Side-chain swaps in a nanobody against a DUF721 domain-containing protein

The target is a DUF721 domain-containing protein from Spirochaetia: MKDKKPRLCKEGEPLEGRKVLDFVLRSLDIRTDNPKAAIGFEWQKIIGNRLYPHVKIVEIKGTTLVLRADHPSWAQIALMQQKKILALITKKYPSLGIKSIQMLSS

The starting nanobody, numbered sequentially along the chain, is: QVQLVESGGGLVQAGGSLRLSCAASGSISNILLEGWYRQAPGKQRELVAAITRRGNILYADSVKGRFTLSRDNAKNTVYLQMNSLKPEDTAVYYCNVYAFGEYWGQGTQVTVSS

Computed backbone of the complex, before any changes:
Amino acid sequence: MKDKKPRLCKEGEPLEGRKVLDFVLRSLDIRTDNPKAAIGFEWQKIIGNRLYPHVKIVEIKGTTLVLRADHPSWAQIALMQQKKILALITKKYPSLGIKSIQMLSS
Amino acid sequence: QVQLVESGGGLVQAGGSLRLSCAASGSISNILLEGWYRQAPGKQRELVAAITRRGNILYADSVKGRFTLSRDNAKNTVYLQMNSLKPEDTAVYYCNVYAFGEYWGQGTQVTVSS
């Protein structure tokens, strides 16, 4: 359950707050109780480091994963990789039933 | 794009109080966790207080009994009431919302002078 204090941020790790957030989520069992939380937490690994700061999950509507990009260029890059993204999601999170991506951009 | 906006920080003497507020600039679906974190210079960011969707609240040991986290669902706003402030509470305080990912505010400075 809670087995140690928050870990120090290591060089090359994601956002500064990610480590403490991961500790809190594990302490509260949020990821194990909610598959939608699991895909959200693993999003950086799924979408890749290049796209992660620019493309976020907004929601899951039925079998559609709704994403938002912060610029149309990032939306286009993500859509060029959508087969890869969907394959990873289907392999890791089959219970979510995701079959397609809807891309929003602002 | 949705942004979190913190307010309520400032300079206060030891023993004093501050109330931090965090509001989202838009709608965030599927919120699972909301809370406050802080980071003093040269230190790692640490949990202050967080509340789950079900209402469970987790506090850092160092703030228990002095800080109170609350949520106003009508205003979609999370508050941190900080009482009996100590110089050790000096830090930048960050609001966080976790949903399908993480949202962080830009931070608000809290400085507690002796």
């Amino acid at each position: 359950m809670k087995d140690k204090k928050p870990r120090l941020c290591k060089e090359g790790e994601p956002l500064e707050g990610r480590k403490v957030l991961d500790f809190v989520l594990r302490s509260l069992d949020i990821r194990t109780d909610n598959p939608k939380a699991a895909i959200g937490f693993e999003w950086q690994k799924i979408i890749g480091n290049r796209l992660y700061p620019h493309v976020k999950i907004v929601e899951i509507k039925g079998t559609t994963l709704v994403l938002r990009a912060d610029h149309p260029s990032w939306a286009q890059i993500a859509l060029m990789q959508q087969k890869k993204i969907l394959a990873l999601i289907t392999k890791k999170y089959p219970s979510l039933g995701i079959k397609s991506i809807q891309m929003l951009s602002s | 794009q949705v942004q979190l906006v913190e307010s309520g920080g400032g300079l206060v003497q030891a023993g004093g109080s501050l109330r931090l507020s965090c509001a989202a600039s838009g709608s965030i679906s599927n919120i699972l966790l909301e809370g406050w974190y802080r980071q003093a210079p040269g230190k790692q960011r640490e949990l202050v207080a967080a509340i789950t969707r079900r209402g469970n609240i987790l506090y850092a040991d160092s703030v228990k009994g002095r800080f109170t986290l609350s949520r106003d669902n009508a205003k979609n706003t999370v508050y941190l009431q900080m009482n009996s402030l100590k110089p050790e509470d000096t830090a930048v305080y960050y609001c966080n919302v976790y949903a399908f990912g993480e949202y962080w505010g830009q931070g608000t400075q809290v400085t507690v002078s002796s």

All structures and binding outcomes here are predictions, with no measurements behind them.

The first variant is L33V/Y98L. In the binder, CDR1's L33 rests on target I30, while CDR3's Y98 lies against target L21, L25, A37 and F41, hydrogen-bonding to the backbone of the last two. The way I see it, the pair is a predicted loss for binding, so the starting design remains the current lead. No reliable pose emerges. Both side chains shrink, which may leave hydrophobic surface uncovered.

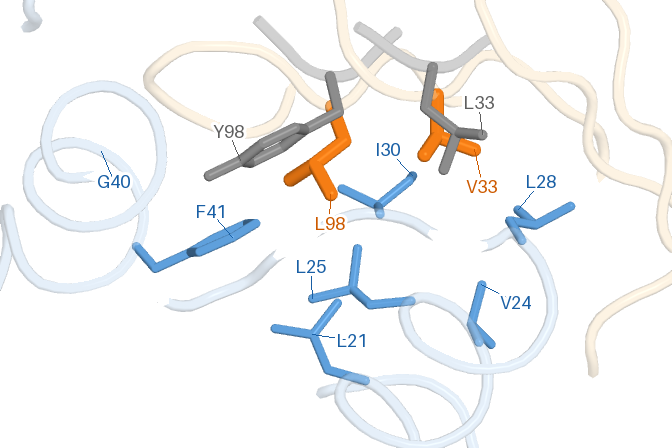
L33V/Y98L near target L21, L25, I30 and F41, with old side chains gray, new ones orange and target residues blue. In every panel, a dashed line is a polar contact in that particular model; the text counts only contacts that most of the models share.

E102W replaces a CDR3 glutamate that forms a salt bridge with target R18 and touches L21. Set against the current lead, this variant is a weaker predicted binder. It has no dependable pose, so the cause stays open.

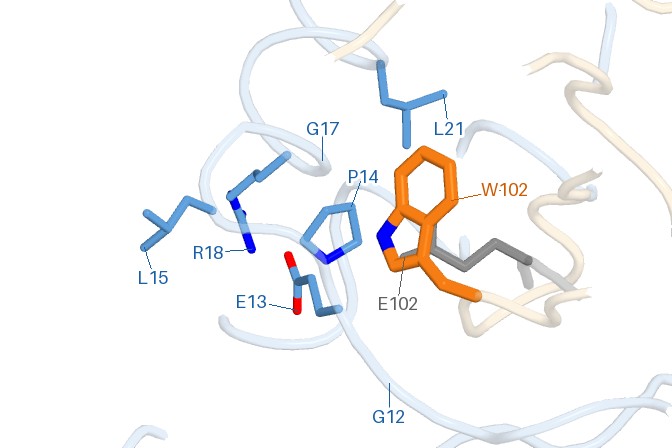
E102W beside target G17, R18 and L21.

F100L changes the CDR3 ring that lies across target K36 and I57 through I60. With this swap, the binder ends up binding far worse in the prediction. The complex cannot be placed with confidence, but I suspect leucine is too small to cover that strand.

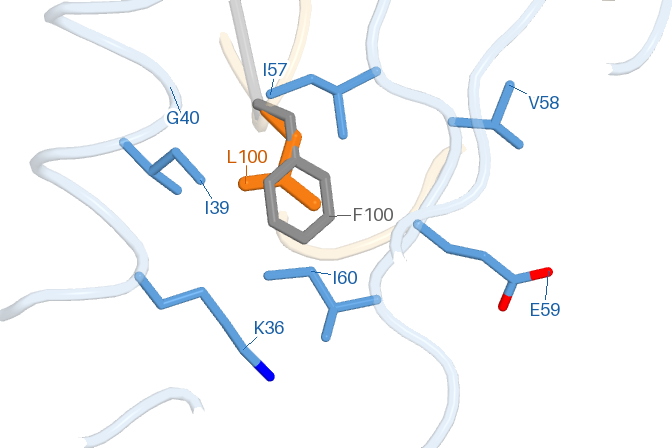
F100L with target K36 and I57 through I60.

L32F/Y98F enlarges a CDR1 leucine touching target I30 and A37, and removes the hydroxyl from binder Y98, seated among target L21, L25, A37 and F41. The computed outcome is a more stable complex, and this becomes the current lead. In a shifted pose, F32 meets target N34, K36 and A37, while F98 keeps its neighbors without the hydrogen bonds. Those bonds look dispensable, though either swap could supply the gain.

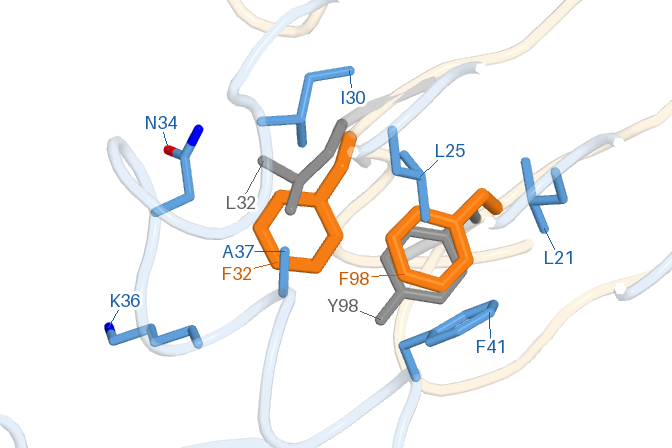
L32F/Y98F among target L21, L25, N34, K36, A37 and F41.

L33F puts a ring where the binder's leucine now touches target L25. Predicted binding is lower. The ring reaches target L21, V24, L25, L28 and I30, but the pose moves, separating binder F32 from target N34 and binder F98 from target A37. The bulk probably unsettles its neighbors.

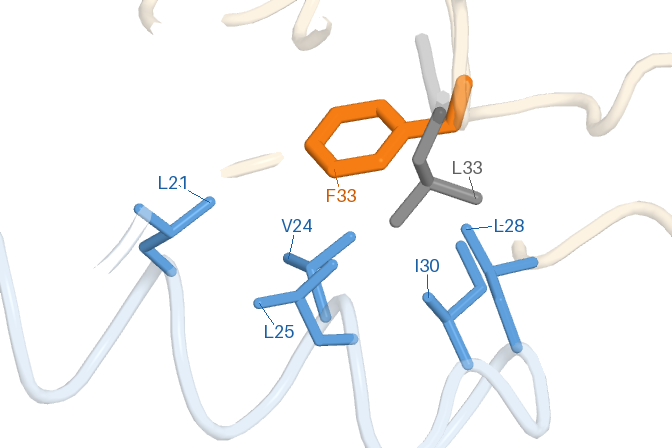
L33F with target L21, V24, L25, L28 and I30.

I57T alters a binder CDR2 residue with no lasting target contact. I read it as a non-event for predicted binding, and it is not kept. Threonine only grazes target L28, and the contacts gained and lost as the pose adjusts apparently balance.

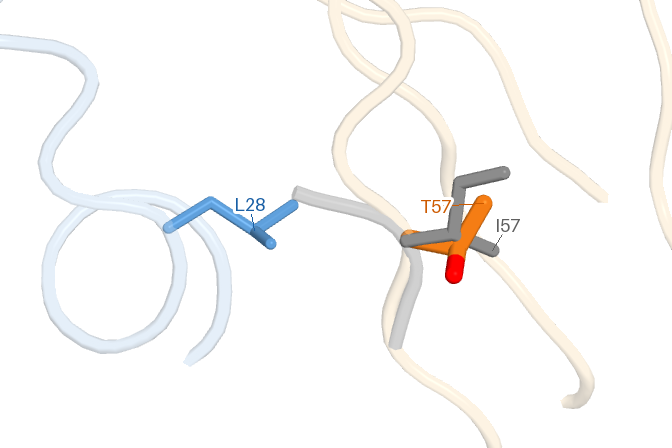
I57T near target L28, with the old binder laid onto the new pose.

N96W/F98H changes a CDR3 asparagine that brushes target L21, along with the ring against target L21, L25, A37 and F41. Compared with the current lead, this is a much weaker binder in the model. The pose shifts, and both new residues contact only target L21. The smaller, more polar histidine likely suits this greasy patch poorly, although tryptophan may share the blame.

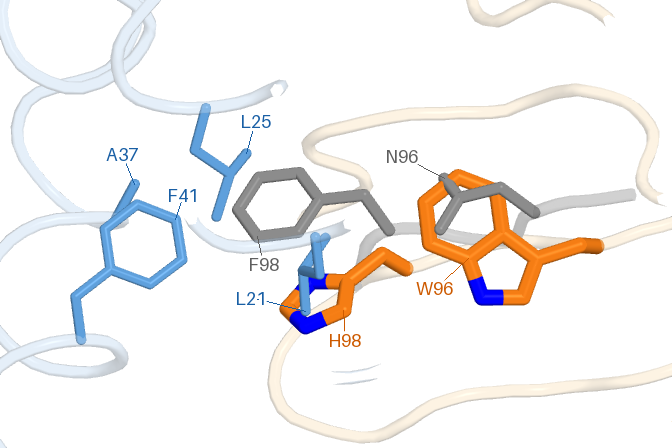
N96W/F98H with target L21, L25, A37 and F41.

I28T/G101Q swaps binder residues in CDR1 and CDR3, neither in steady contact with the target. The binder ends up with better predicted binding, and both swaps enter the current lead. T28 still has no steady partner, but Q101 leans on target K56, and the shifted pose brings CDR2 onto target S27, L28 and D33. Binder E102 loses its salt bridge along the way. Glutamine seems the likelier contributor, extending coverage of the strand, but it is not tested alone.

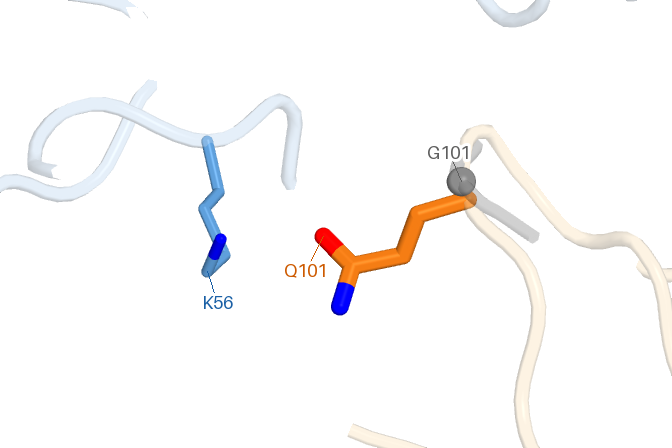
G101Q beside target K56.

N56S/F98D changes a CDR2 asparagine skimming target L28 and the ring now covering target L21, L25, A37, G40 and F41. The modelled complex is strongly destabilized. Neither new residue holds a contact, and binder L33 and Y37 leave target V24 and V20. Burying a carboxylate in this nonpolar patch would presumably cost too much.

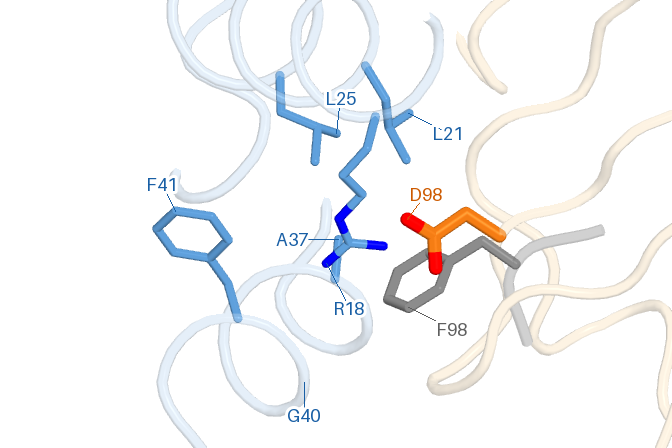
F98D with target L21, L25, A37, G40 and F41.

L58F enlarges a CDR2 leucine lying on target V24, S27 and L28. For this swap, computed binding is lower. The ring settles on target F23 instead as the pose shifts, suggesting that it does not fit the leucine's place on the helix.

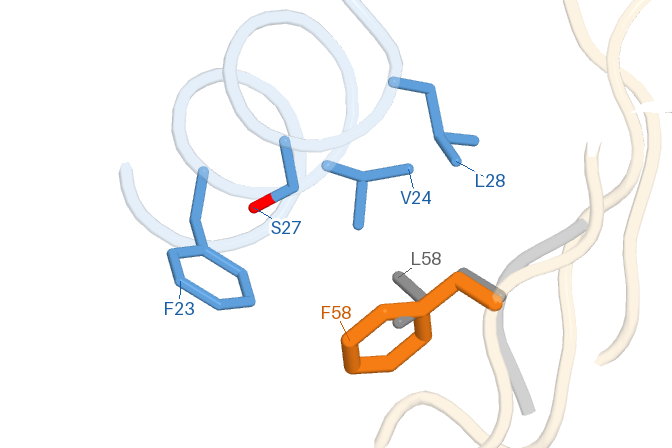
L58F along target F23, V24, S27 and L28.

L33M lengthens the binder leucine that touches target V24 in the current lead. To my eye, this is a loss for predicted binding. Methionine keeps that contact and adds target L25 and L28, so the contacts do not explain the result. Ordering a more flexible chain may carry a cost.

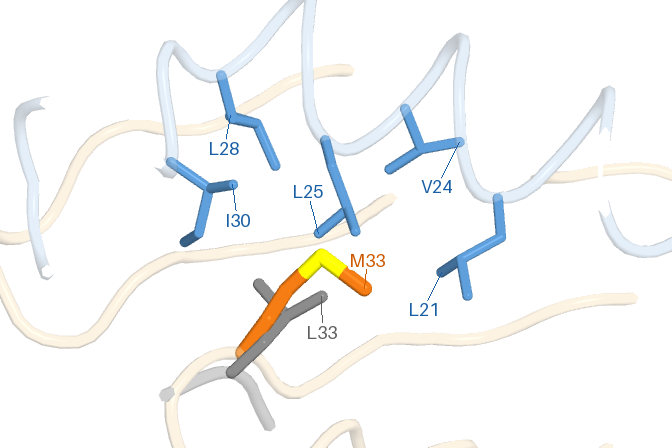
L33M near target V24, L25 and L28.

L33I/I57V changes the same leucine on target V24 and trims the binder isoleucine grazing target L28. Set against the current lead, the variant is predicted to be an equivalent binder, and it is not carried forward. I33 meets target V24, L25, L28 and I30, while V57 stays peripheral. A branched aliphatic residue of leucine's size seems adequate at 33.

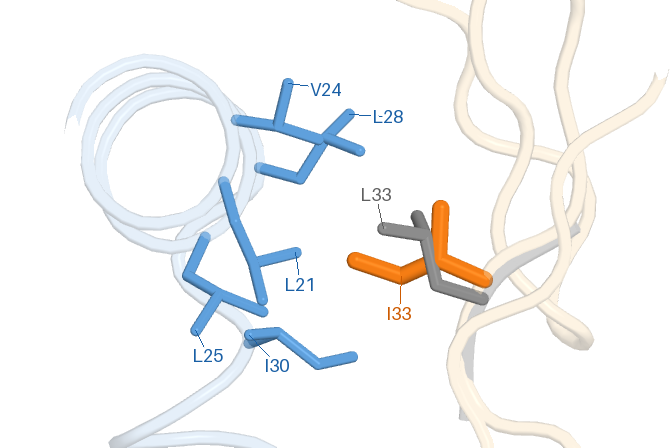
L33I near target V24, L25, L28 and I30.

L33N puts an amide in place of that leucine against target V24. The binder is expected to end up binding far worse. Asparagine makes only glancing contact with target I30, and binder L58 slips off target S27. Since the size is similar, polarity is the likely problem.

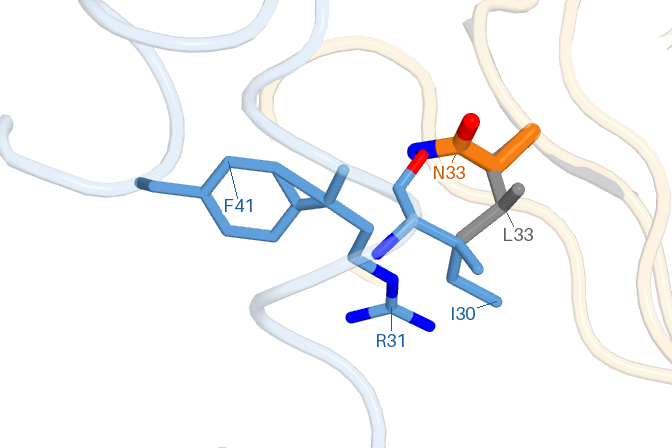
L33N with target I30, R31 and F41, the old binder laid onto the new pose.

F32W/L58W introduces tryptophans where the binder touches target N34, K36 and A37, and target V24, S27 and L28, respectively. The predicted outcome is a much less stable complex, with no trustworthy pose. Excess bulk at 58 would agree with L58F, but the effect at 32 cannot be separated.

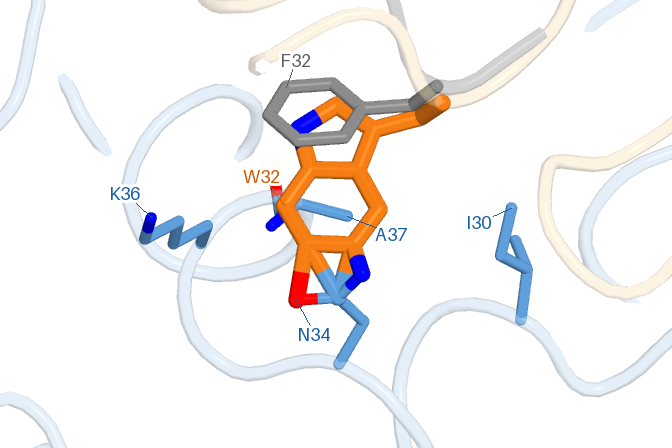
F32W with target I30, N34, K36 and A37.

F98R/Q101G replaces the ring on the target patch around L25 and F41 and removes the side chain on target K56. Modelled binding is far lower. R98 retains only target L21, G101 holds nothing steadily, and the pose moves. A charge probably suits the patch badly, and losing the glutamine may compound that.

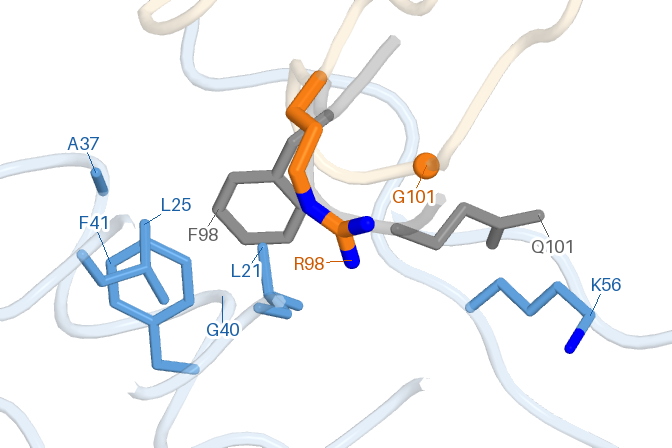
F98R/Q101G with target L21, L25, F41 and K56.

I57L/F100R alters the binder's light touch on target L28 and its ring across target K36, G40 and I57 through I60. As I see it, this is a large predicted loss for binding. There is no convincing pose to inspect, but given F100L, I suspect the missing ring.

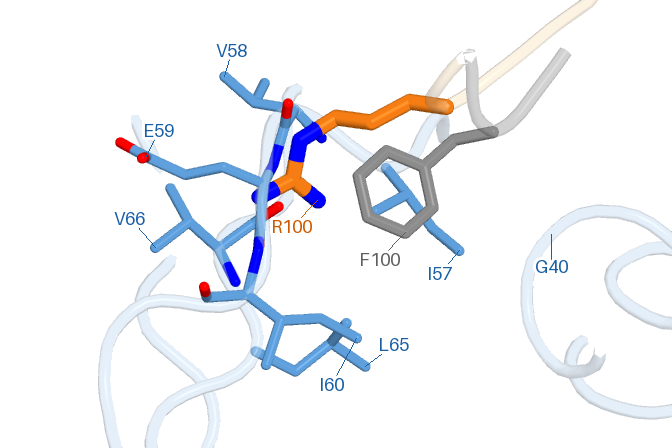
F100R near target G40 and I57 through I60, with the variant laid onto the earlier design's pose.

T52N changes a CDR2 threonine resting on target L28 and I30. This variant is a stronger predicted binder than the current lead and takes its place. Asparagine stays against target L28 and hydrogen-bonds to its backbone, while the adjusted pose brings binder F32 onto target I30. The amide plausibly has the reach to satisfy a backbone group that threonine misses.

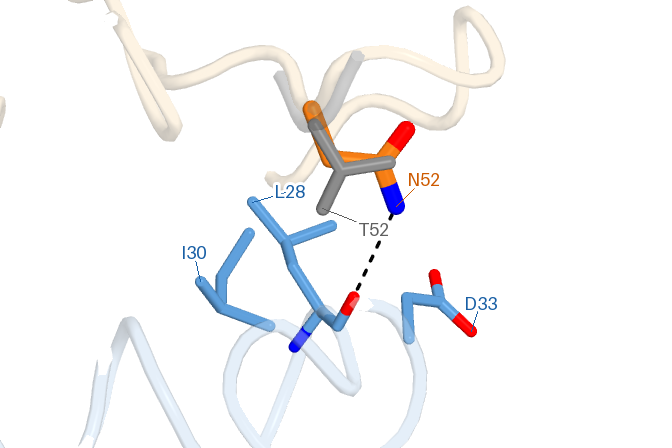
T52N beside target L28, I30 and D33.

N52M exchanges that amide, bonded to the backbone of target L28, for a longer nonpolar chain. The binder ends up binding far worse in the model, so asparagine stays. Methionine touches target L28 and I30 without the hydrogen bond, and binder F32 and L33 both lose target I30. The missing bond and the displacement probably both matter.

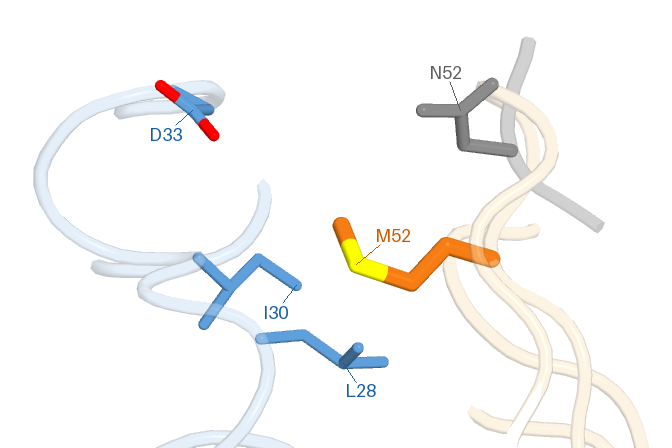
N52M beside target L28, I30 and D33.

The best design carries I28T/L32F/T52N/Y98F/G101Q and is predicted to bind far better than the start, with a confidently modelled interface: QVQLVESGGGLVQAGGSLRLSCAASGSTSNIFLEGWYRQAPGKQRELVAAINRRGNILYADSVKGRFTLSRDNAKNTVYLQMNSLKPEDTAVYYCNVFAFQEYWGQGTQVTVSS

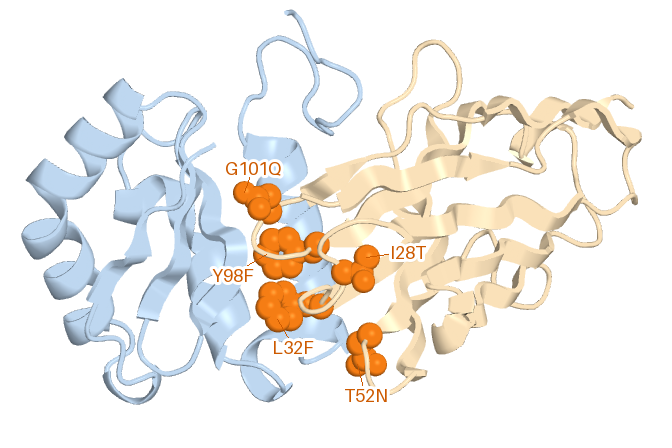
The final complex, with the target pale blue, the binder pale orange and side chains that differ from the start as orange spheres.

Against this target, the predictions favor two aromatic anchors in CDR3: F98 on the helical patch of target L21, L25, G40 and F41, and F100 across the target strand from I57 to I60. The evidence is cleaner at 100, since 98 only changes alongside other positions. They also favor asparagine at binder 52, bonded to the backbone of target L28, and medium-sized aliphatic residues near target V24, meaning leucine or perhaps isoleucine at 33 and leucine at 58. Binder F32, near target K36 and A37, and binder Q101, on target K56 and the backbone of target I57, both belong to favorable pairs. Framework Y37 and L47 cover target V20 and V24, and binder R54 forms a salt bridge with target D33.

The predictions disfavor polar or charged replacements at binder 98, losing the ring at 100, aromatics at 58, methionine at 52, tryptophan at 102, and phenylalanine, methionine or asparagine at 33. Binder 57 appears tolerant of modest changes. As position 33 shows, touching more of the target need not improve predicted binding, and a side chain's shape and polarity seem to count for more.